Student: Which surface of the target does the binder cover? The target is an 8-oxo-dGTP diphosphatase from Planctomycetota, and the binder is a nanobody.

Target: MTVHGAIAVVRRGGKILIAKRPAGKHLAGYWEFPGGAVEPGETAEEAVKRELREETGLEIEITGRADPIDWDYGHKQVHLDVFICEAPGTDEPRALGGEEVRWVSPAGLKEHEFPPANAALVRSLSAE

Starting nanobody: QVQLVESGGGLVQAGGSLRLSCAASGRTFSRYTMGWFRQAPGKEREFVAAINRSGSSSYYADSVKGRFTISRDNAKNTVYLQMNSLKPEDTAVYYCAASSSPYIEIYPRYYDYWGQGTQVTVSS

This is the structural model for those sequences.
């Protein structure tokens, strides 16, 4: 079973938006990039914009792409499209879908635990 | 820093093909994401295509998908744009650009180095 998802690397003022996974879920306490599953009838671009609105209240502009993440969890495979984005306004994100959202510098990413599937992306972003 | 020089532009009839080249010199070419942009008279410079550092991944503007192919040869420090099925709307100055960003960028503001451009004219 392959799950199709979309996540965003949202940039503002030299920082990157990250979210803390909810308690009680797989990999609780880990950080992740906002996003979610692509629903039937929508594109990955539409999904990531919808998820950002639902989870944080932010409107985003897609400005680029990183390599997708393909990961085998054993019982399922995941394909994540990864969008590079800006959040052009000044409104603060809200933690509408989870425990916490946070703006971190690229260097600060190393101080947060991410699931193994995100390791290559985190290395790329923090190497700036 | 890197210097970029485009070549391969010219006059071609609609439906024809051209291959643009962009030769890079200076610092290590393989550390740059590369892009092609174009600018028609009186318009802003627009995204055409981009390719990541290794050449494993590329992205295209909707207006050129299926007709244009970006590629790179890191051993020759060169990026290419193969343009097939050309239309009069493709008439523009084409610019090669390099970005230190580790991922594909679609806006000119994320590209640090630019070539001088090469004219492509597609006659009907």
């Amino acid at each position: 079973m392959t799950v199709h998802g979309a996540i965003a690397v949202v940039r503002r003022g030299g920082k990157i938006l990250i979210a803390k996974r909810p308690a009680g879920k797989h990999l609780a306490g880990y950080w992740e990039f906002p996003g979610g599953a692509v629903e039937p009838g929508e594109t990955a671009e539409e999904a990531v914009k919808r998820e950002l609105r639902e989870e944080t209240g932010l409107e985003i502009e897609i400005t680029g792409r990183a390599d997708p993440i393909d990961w085998d969890y054993g019982h399922k495979q995941v394909h994540l499209d990864v969008f590079i984005c800006e959040a052009p306004g000044t409104d603060e994100p809200r933690a509408l879908g989870g425990e916490e959202v946070r703006w971190v510098s690229p260097a600060g990413l190393k101080e947060h635990e991410f699931p193994p599937a995100n390791a290559a992306l985190v290395r790329s972003l923090s190497a700036e | 820093q890197v210097q970029l020089v485009e070549s391969g532009g010219g006059l071609v009839q609609a439906g024809g093909s051209l291959r643009l080249s962009c030769a890079a010199s200076g610092r290590t070419f393989s550390r740059y994401t590369m892009g092609w942009f174009r600018q028609a008279p009186g318009k802003e410079r627009e995204f055409v295509a981009a390719i990541n550092r290794s050449g494993s991944s590329s992205y295209y503007a909707d207006s050129v998908k299926g007709r244009f192919t970006i590629s790179r040869d890191n051993a020759k420090n060169t990026v290419y744009l193969q343009m097939n099925s050309l239309k009069p709307e493709d008439t523009a100055v084409y610019y090669c650009a390099a970005s230190s960003s580790p991922y594909i960028e679609i806006y000119p503001r994320y590209y640090d180095y630019w070539g001088q451009g090469t004219q492509v004219t597609v006659s009907s």

Tutor: The nanobody's CDR3 lies along the target strand carrying T63 and R65 and reaches a hydrophobic patch of A66, I84 and L125. Its CDR2 touches the target's R65 and D67. Numbering is sequential along each chain, not by an antibody scheme. All structures and effects here are computed, with scoring at the interface, and none is measured.

Student: What does I to V at position 106 do?

Tutor: It is predicted to be deleterious. In CDR3, I106 packs against the target's T63, and their backbones share a hydrogen bond. With valine, no reliable pose emerges, so the missing methyl group may help seat the loop.

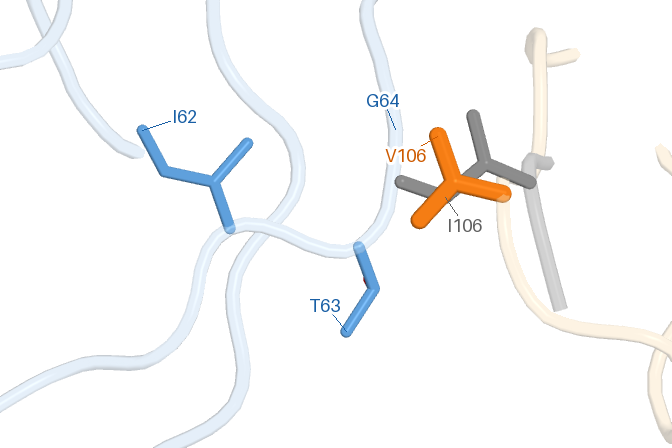
I to V at position 106 near target I62, T63 and G64, with the old side chain gray, the new one orange and target residues blue. The close-ups each come from a single predicted structure, whose polar contacts are dashed; the description keeps to bonds found in a majority of the models.

Student: And Y to K at position 103, also in CDR3?

Tutor: The predicted effect is strongly negative. Y103 rests on the target's A66, I84 and L125, whereas the lysine candidate cannot be placed confidently. A charged, flexible chain probably suits that patch poorly.

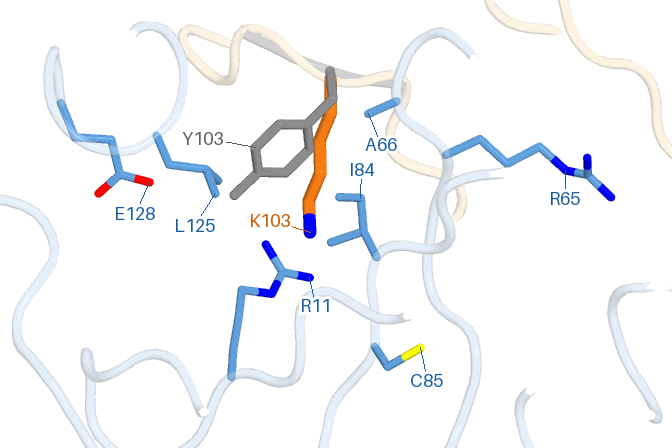
Y to K at position 103, overlaid near target A66, I84 and L125.

Student: What about Y to Q at position 59, in CDR2?

Tutor: That candidate is far inferior by the score. Y59 lies against the target's R65, and glutamine leaves the pose uncertain. Arginine often packs well on an aromatic face, which glutamine lacks.

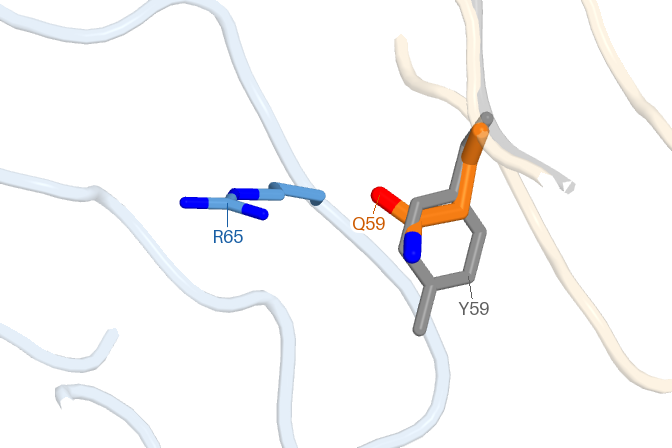
Y to Q at position 59 near target R65.

Student: How does Y to Q at position 103 fare?

Tutor: It is predicted to be strongly deleterious. The ring's packing on the hydrophobic patch gives way to an unsettled pose. Glutamine is uncharged, so charge alone seems not to be the problem here.

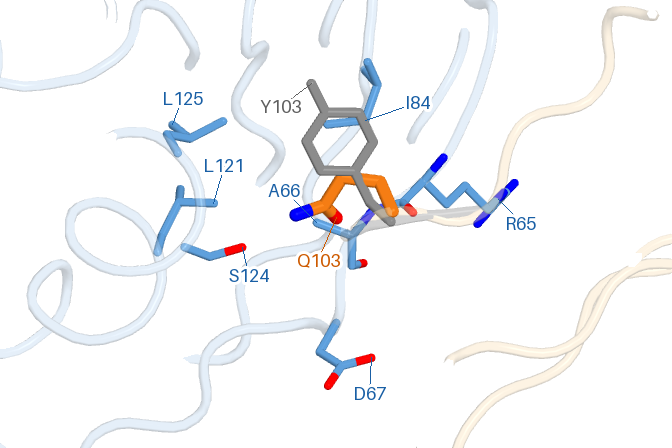
Y to Q at position 103, overlaid near target A66, I84 and L125.

Student: Suppose we take Y to S at position 110.

Tutor: The predicted effect is positive, and this candidate becomes the incumbent, the best design so far. In CDR3, Y110 packs on the target's T63 and hydrogen-bonds to E86, while serine makes no lasting contact. The binder's E105 also loses its salt bridge to R11. However, its S58 backbone gains a hydrogen bond to the target's R65, and Y59 now packs against and hydrogen-bonds to E45. Removing the ring may let CDR2 settle closer.

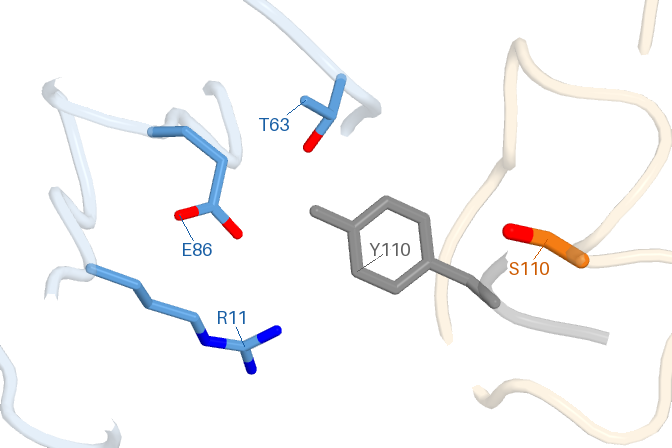
Y to S at position 110 near target R11, T63 and E86.

Student: On that incumbent, what does Y to T at position 103 give?

Tutor: A far inferior candidate by the score. Y103 now also packs on the target's E128 and hydrogen-bonds to it and S124. Threonine yields no dependable pose, probably being too short to cover the patch.

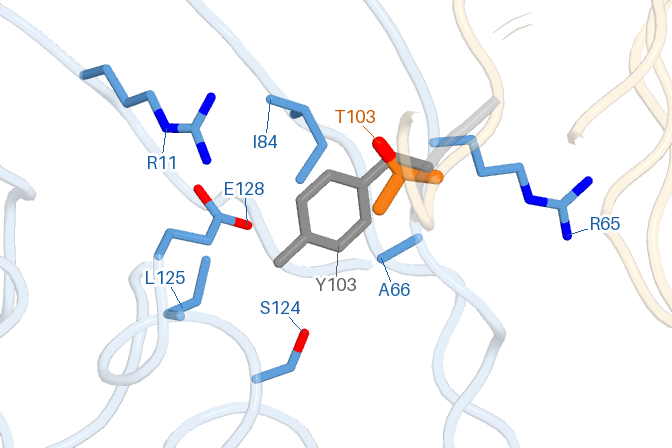
Y to T at position 103, overlaid near target I84, S124, L125 and E128.

Student: And Y to Q at position 103 in this background?

Tutor: Again the predicted effect is strongly negative, with the placement unresolved. Glutamine can form hydrogen bonds, but apparently cannot replace the ring's broad contact with the target's A66, I84 and L125.

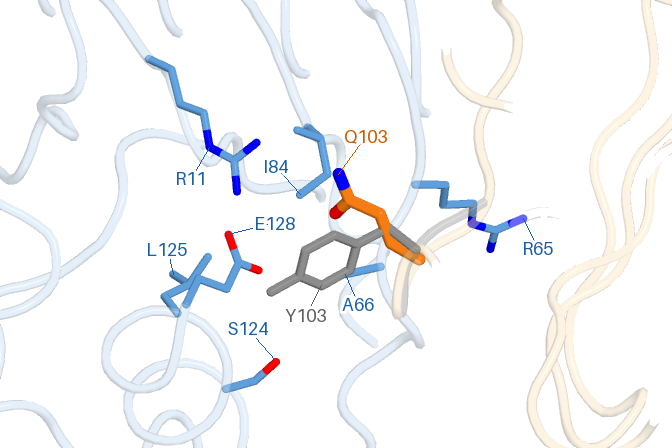
Y to Q at position 103, overlaid near target A66, I84, S124 and L125.

Student: What happens with E to Y at position 105?

Tutor: It is predicted to be strongly beneficial and is carried forward. In CDR3, E105 only grazes the target's T63, whereas tyrosine packs on I84. The binder's Y103 gains a hydrogen bond to the backbone of L125, though Y59 stops packing on E45. The ring plausibly covers hydrophobic surface that glutamate leaves unused.

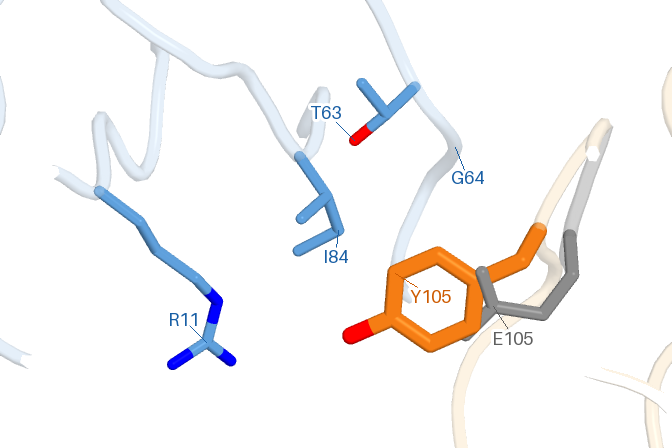
E to Y at position 105 near target R11, T63 and I84.

Student: How about its neighbor, I to V at position 104?

Tutor: This is far inferior by the score. Valine keeps the backbone hydrogen bond to the target's R65 but no longer packs against it. Although the binder's Y105 gains contact with T63, its S58, Y59 and K65 lose contacts with the target's R65, F83 and E45, respectively. The shorter side chain may loosen that side of the interface.

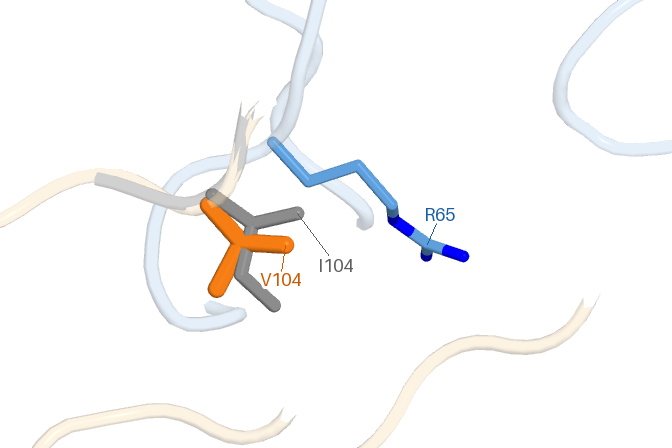
I to V at position 104 near target R65.

Student: And P to L at position 102, in CDR3?

Tutor: The predicted effect is negative. Both residues merely brush the target's S124, so the contacts do not explain it. Proline's rigidity may help shape the loop.

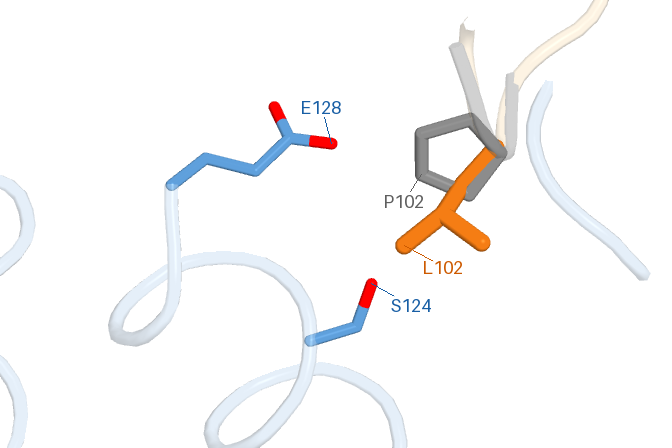
P to L at position 102 near target S124 and E128.

Student: What does Y to R at position 103 do?

Tutor: It is predicted to be strongly deleterious. Arginine retains the packing on the target's patch and a hydrogen bond to S124, even adding a salt bridge to E128. But it loses tyrosine's hydrogen bonds to the S124 and L125 backbones and brings positive charge near the target's R11. The binder's Y59 also leaves F83. These costs seem to outweigh the salt bridge.

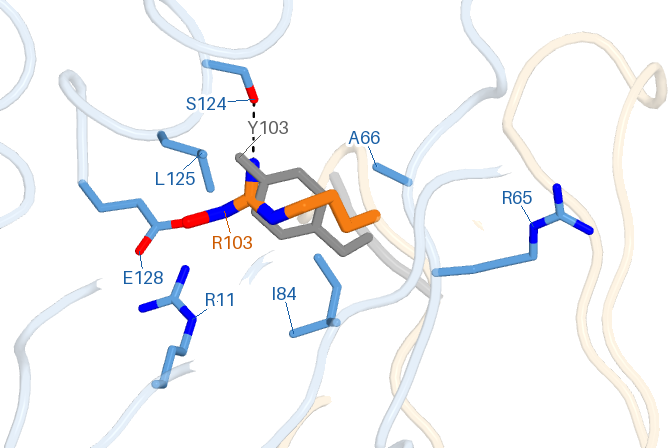
Y to R at position 103 near target R11, I84, L125 and E128.

Student: And Y to R at position 105?

Tutor: By the score, it is far inferior. Y105 packs on the target's I84, while arginine gives no trustworthy pose. A positive charge probably fits badly between hydrophobic I84 and the target's R11.

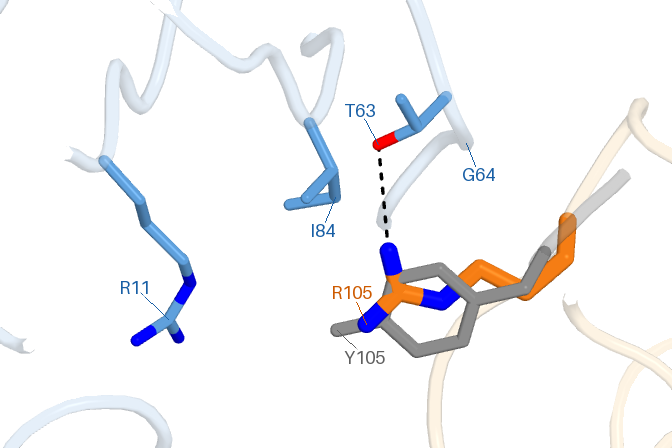
Y to R at position 105 near target R11, T63 and I84.

Student: What about I to M at position 104?

Tutor: This edit is predicted to be beneficial and joins the incumbent. Methionine keeps both the backbone hydrogen bond and the packing with the target's R65, and the binder's S57 gains a hydrogen bond to that arginine. A longer, flexible nonpolar chain may hold R65 in a better position for CDR2.

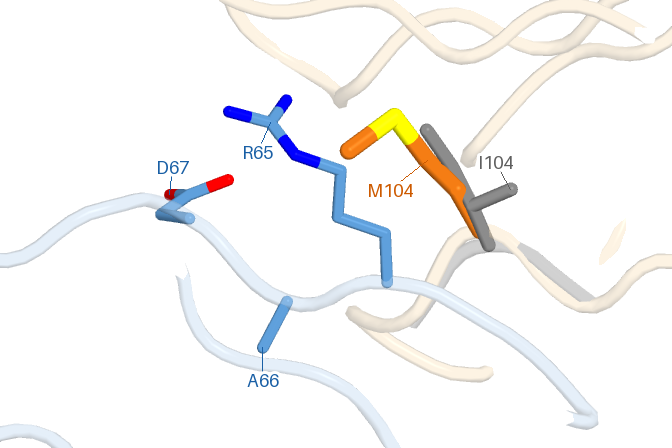
I to M at position 104 near target R65, A66 and D67.

Student: How does Y to L at position 105 compare?

Tutor: It is inferior by the score. In this incumbent, Y105 packs on the target's T63 and I84 and hydrogen-bonds to R11. Leucine keeps only I84, though the binder's M104 gains contact with A66. Tyrosine's breadth and hydroxyl appear to add something beyond hydrophobicity.

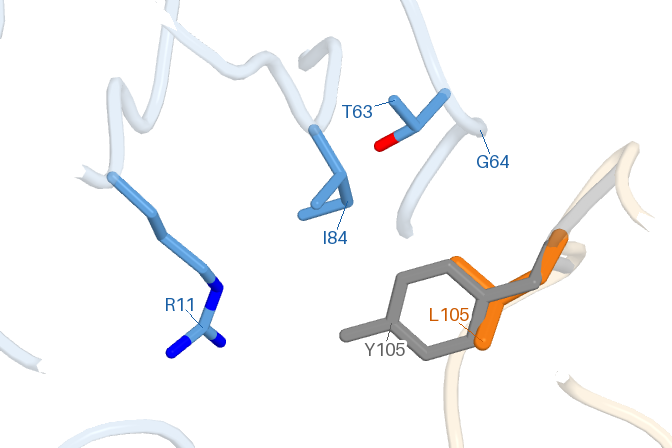
Y to L at position 105 near target R11, T63 and I84.

Student: And Y to K at position 103 on this incumbent?

Tutor: The predicted effect is strongly negative, and the pose becomes unreliable. The other edits evidently cannot make up for the ring on the target's patch and its hydrogen bonds to S124 and the L125 backbone.

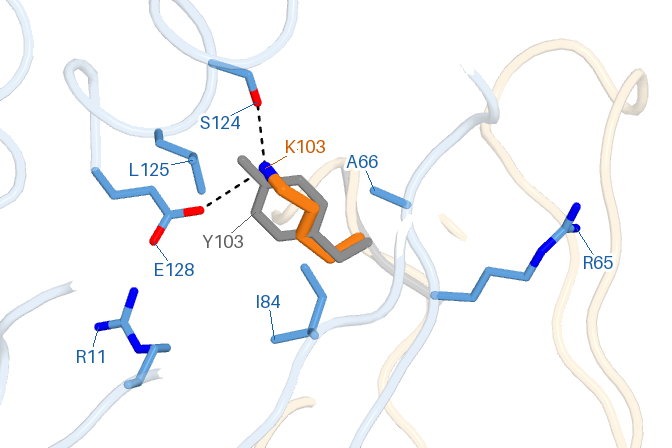
Y to K at position 103 near target A66, I84, S124 and L125.

Student: What comes of S to Y at position 58?

Tutor: It is predicted to be neutral, so serine stays. Either residue at this CDR2 position hydrogen-bonds to the target's R65 through its backbone, which probably explains why the side chain matters little.

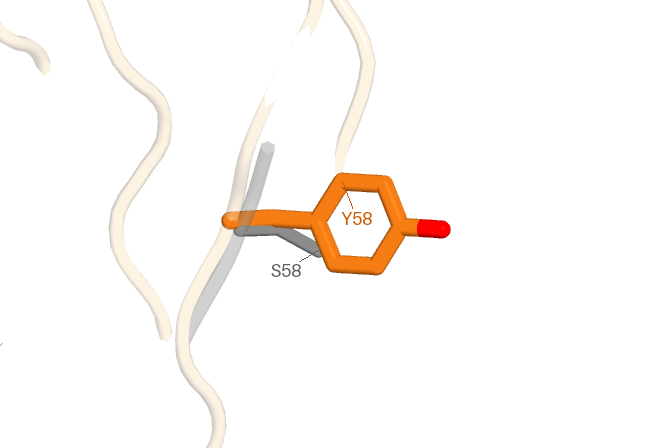
S to Y at position 58, with no target residue near enough to draw.

Student: And M to Q at position 104?

Tutor: It is predicted to be strongly deleterious. M104 pairs with the backbone of the target's R65 and packs against it, but glutamine produces no convincing pose. The two are similar in length, suggesting that nonpolar character matters too.

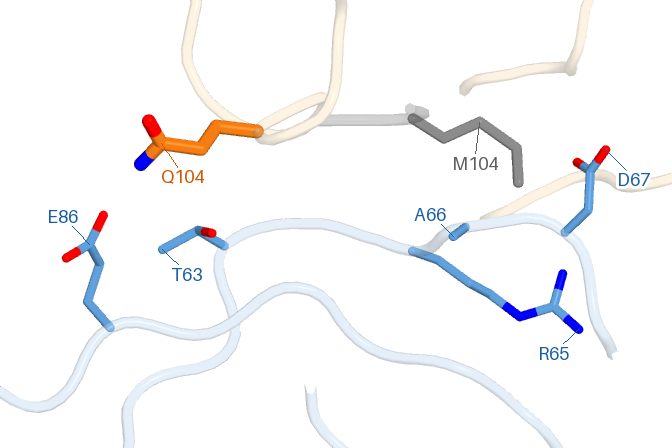
M to Q at position 104, overlaid near target R65, A66 and D67.

Student: Which design is best overall?

Tutor: The one combining Y to S at position 110, E to Y at position 105 and I to M at position 104. It is far superior to the start by the score, with a confidently predicted interface.

Final nanobody: QVQLVESGGGLVQAGGSLRLSCAASGRTFSRYTMGWFRQAPGKEREFVAAINRSGSSSYYADSVKGRFTISRDNAKNTVYLQMNSLKPEDTAVYYCAASSSPYMYIYPRSYDYWGQGTQVTVSS

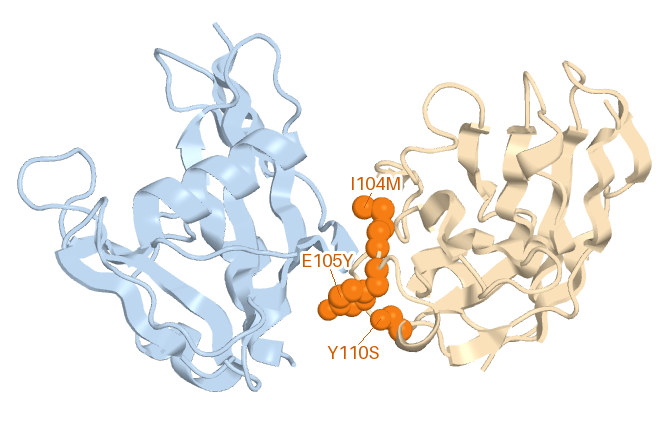
The whole final complex, with the target pale blue, the binder pale orange and side chains that differ from the start as orange spheres.

Student: So what does this target want from a binder?

Tutor: The predictions favor a CDR3 whose backbone pairs with the target's T63 and R65, with nonpolar side chains of sufficient reach: methionine at 104 and isoleucine at 106. They favor tyrosine at 103 over the target's A66, I84 and L125, and another at 105 spanning T63, I84 and R11. In CDR2, Y59 covers the target's G64, R65 and F83 and hydrogen-bonds to E45, while N52, S57 and S58 add hydrogen bonds to D67 or R65. Proline is preferred to leucine at 102, and serine to tyrosine at 110.

They disfavor positive charge at 103 or 105, threonine at 103, glutamine at 59, 103 or 104, and shortening 104 or 106 to valine.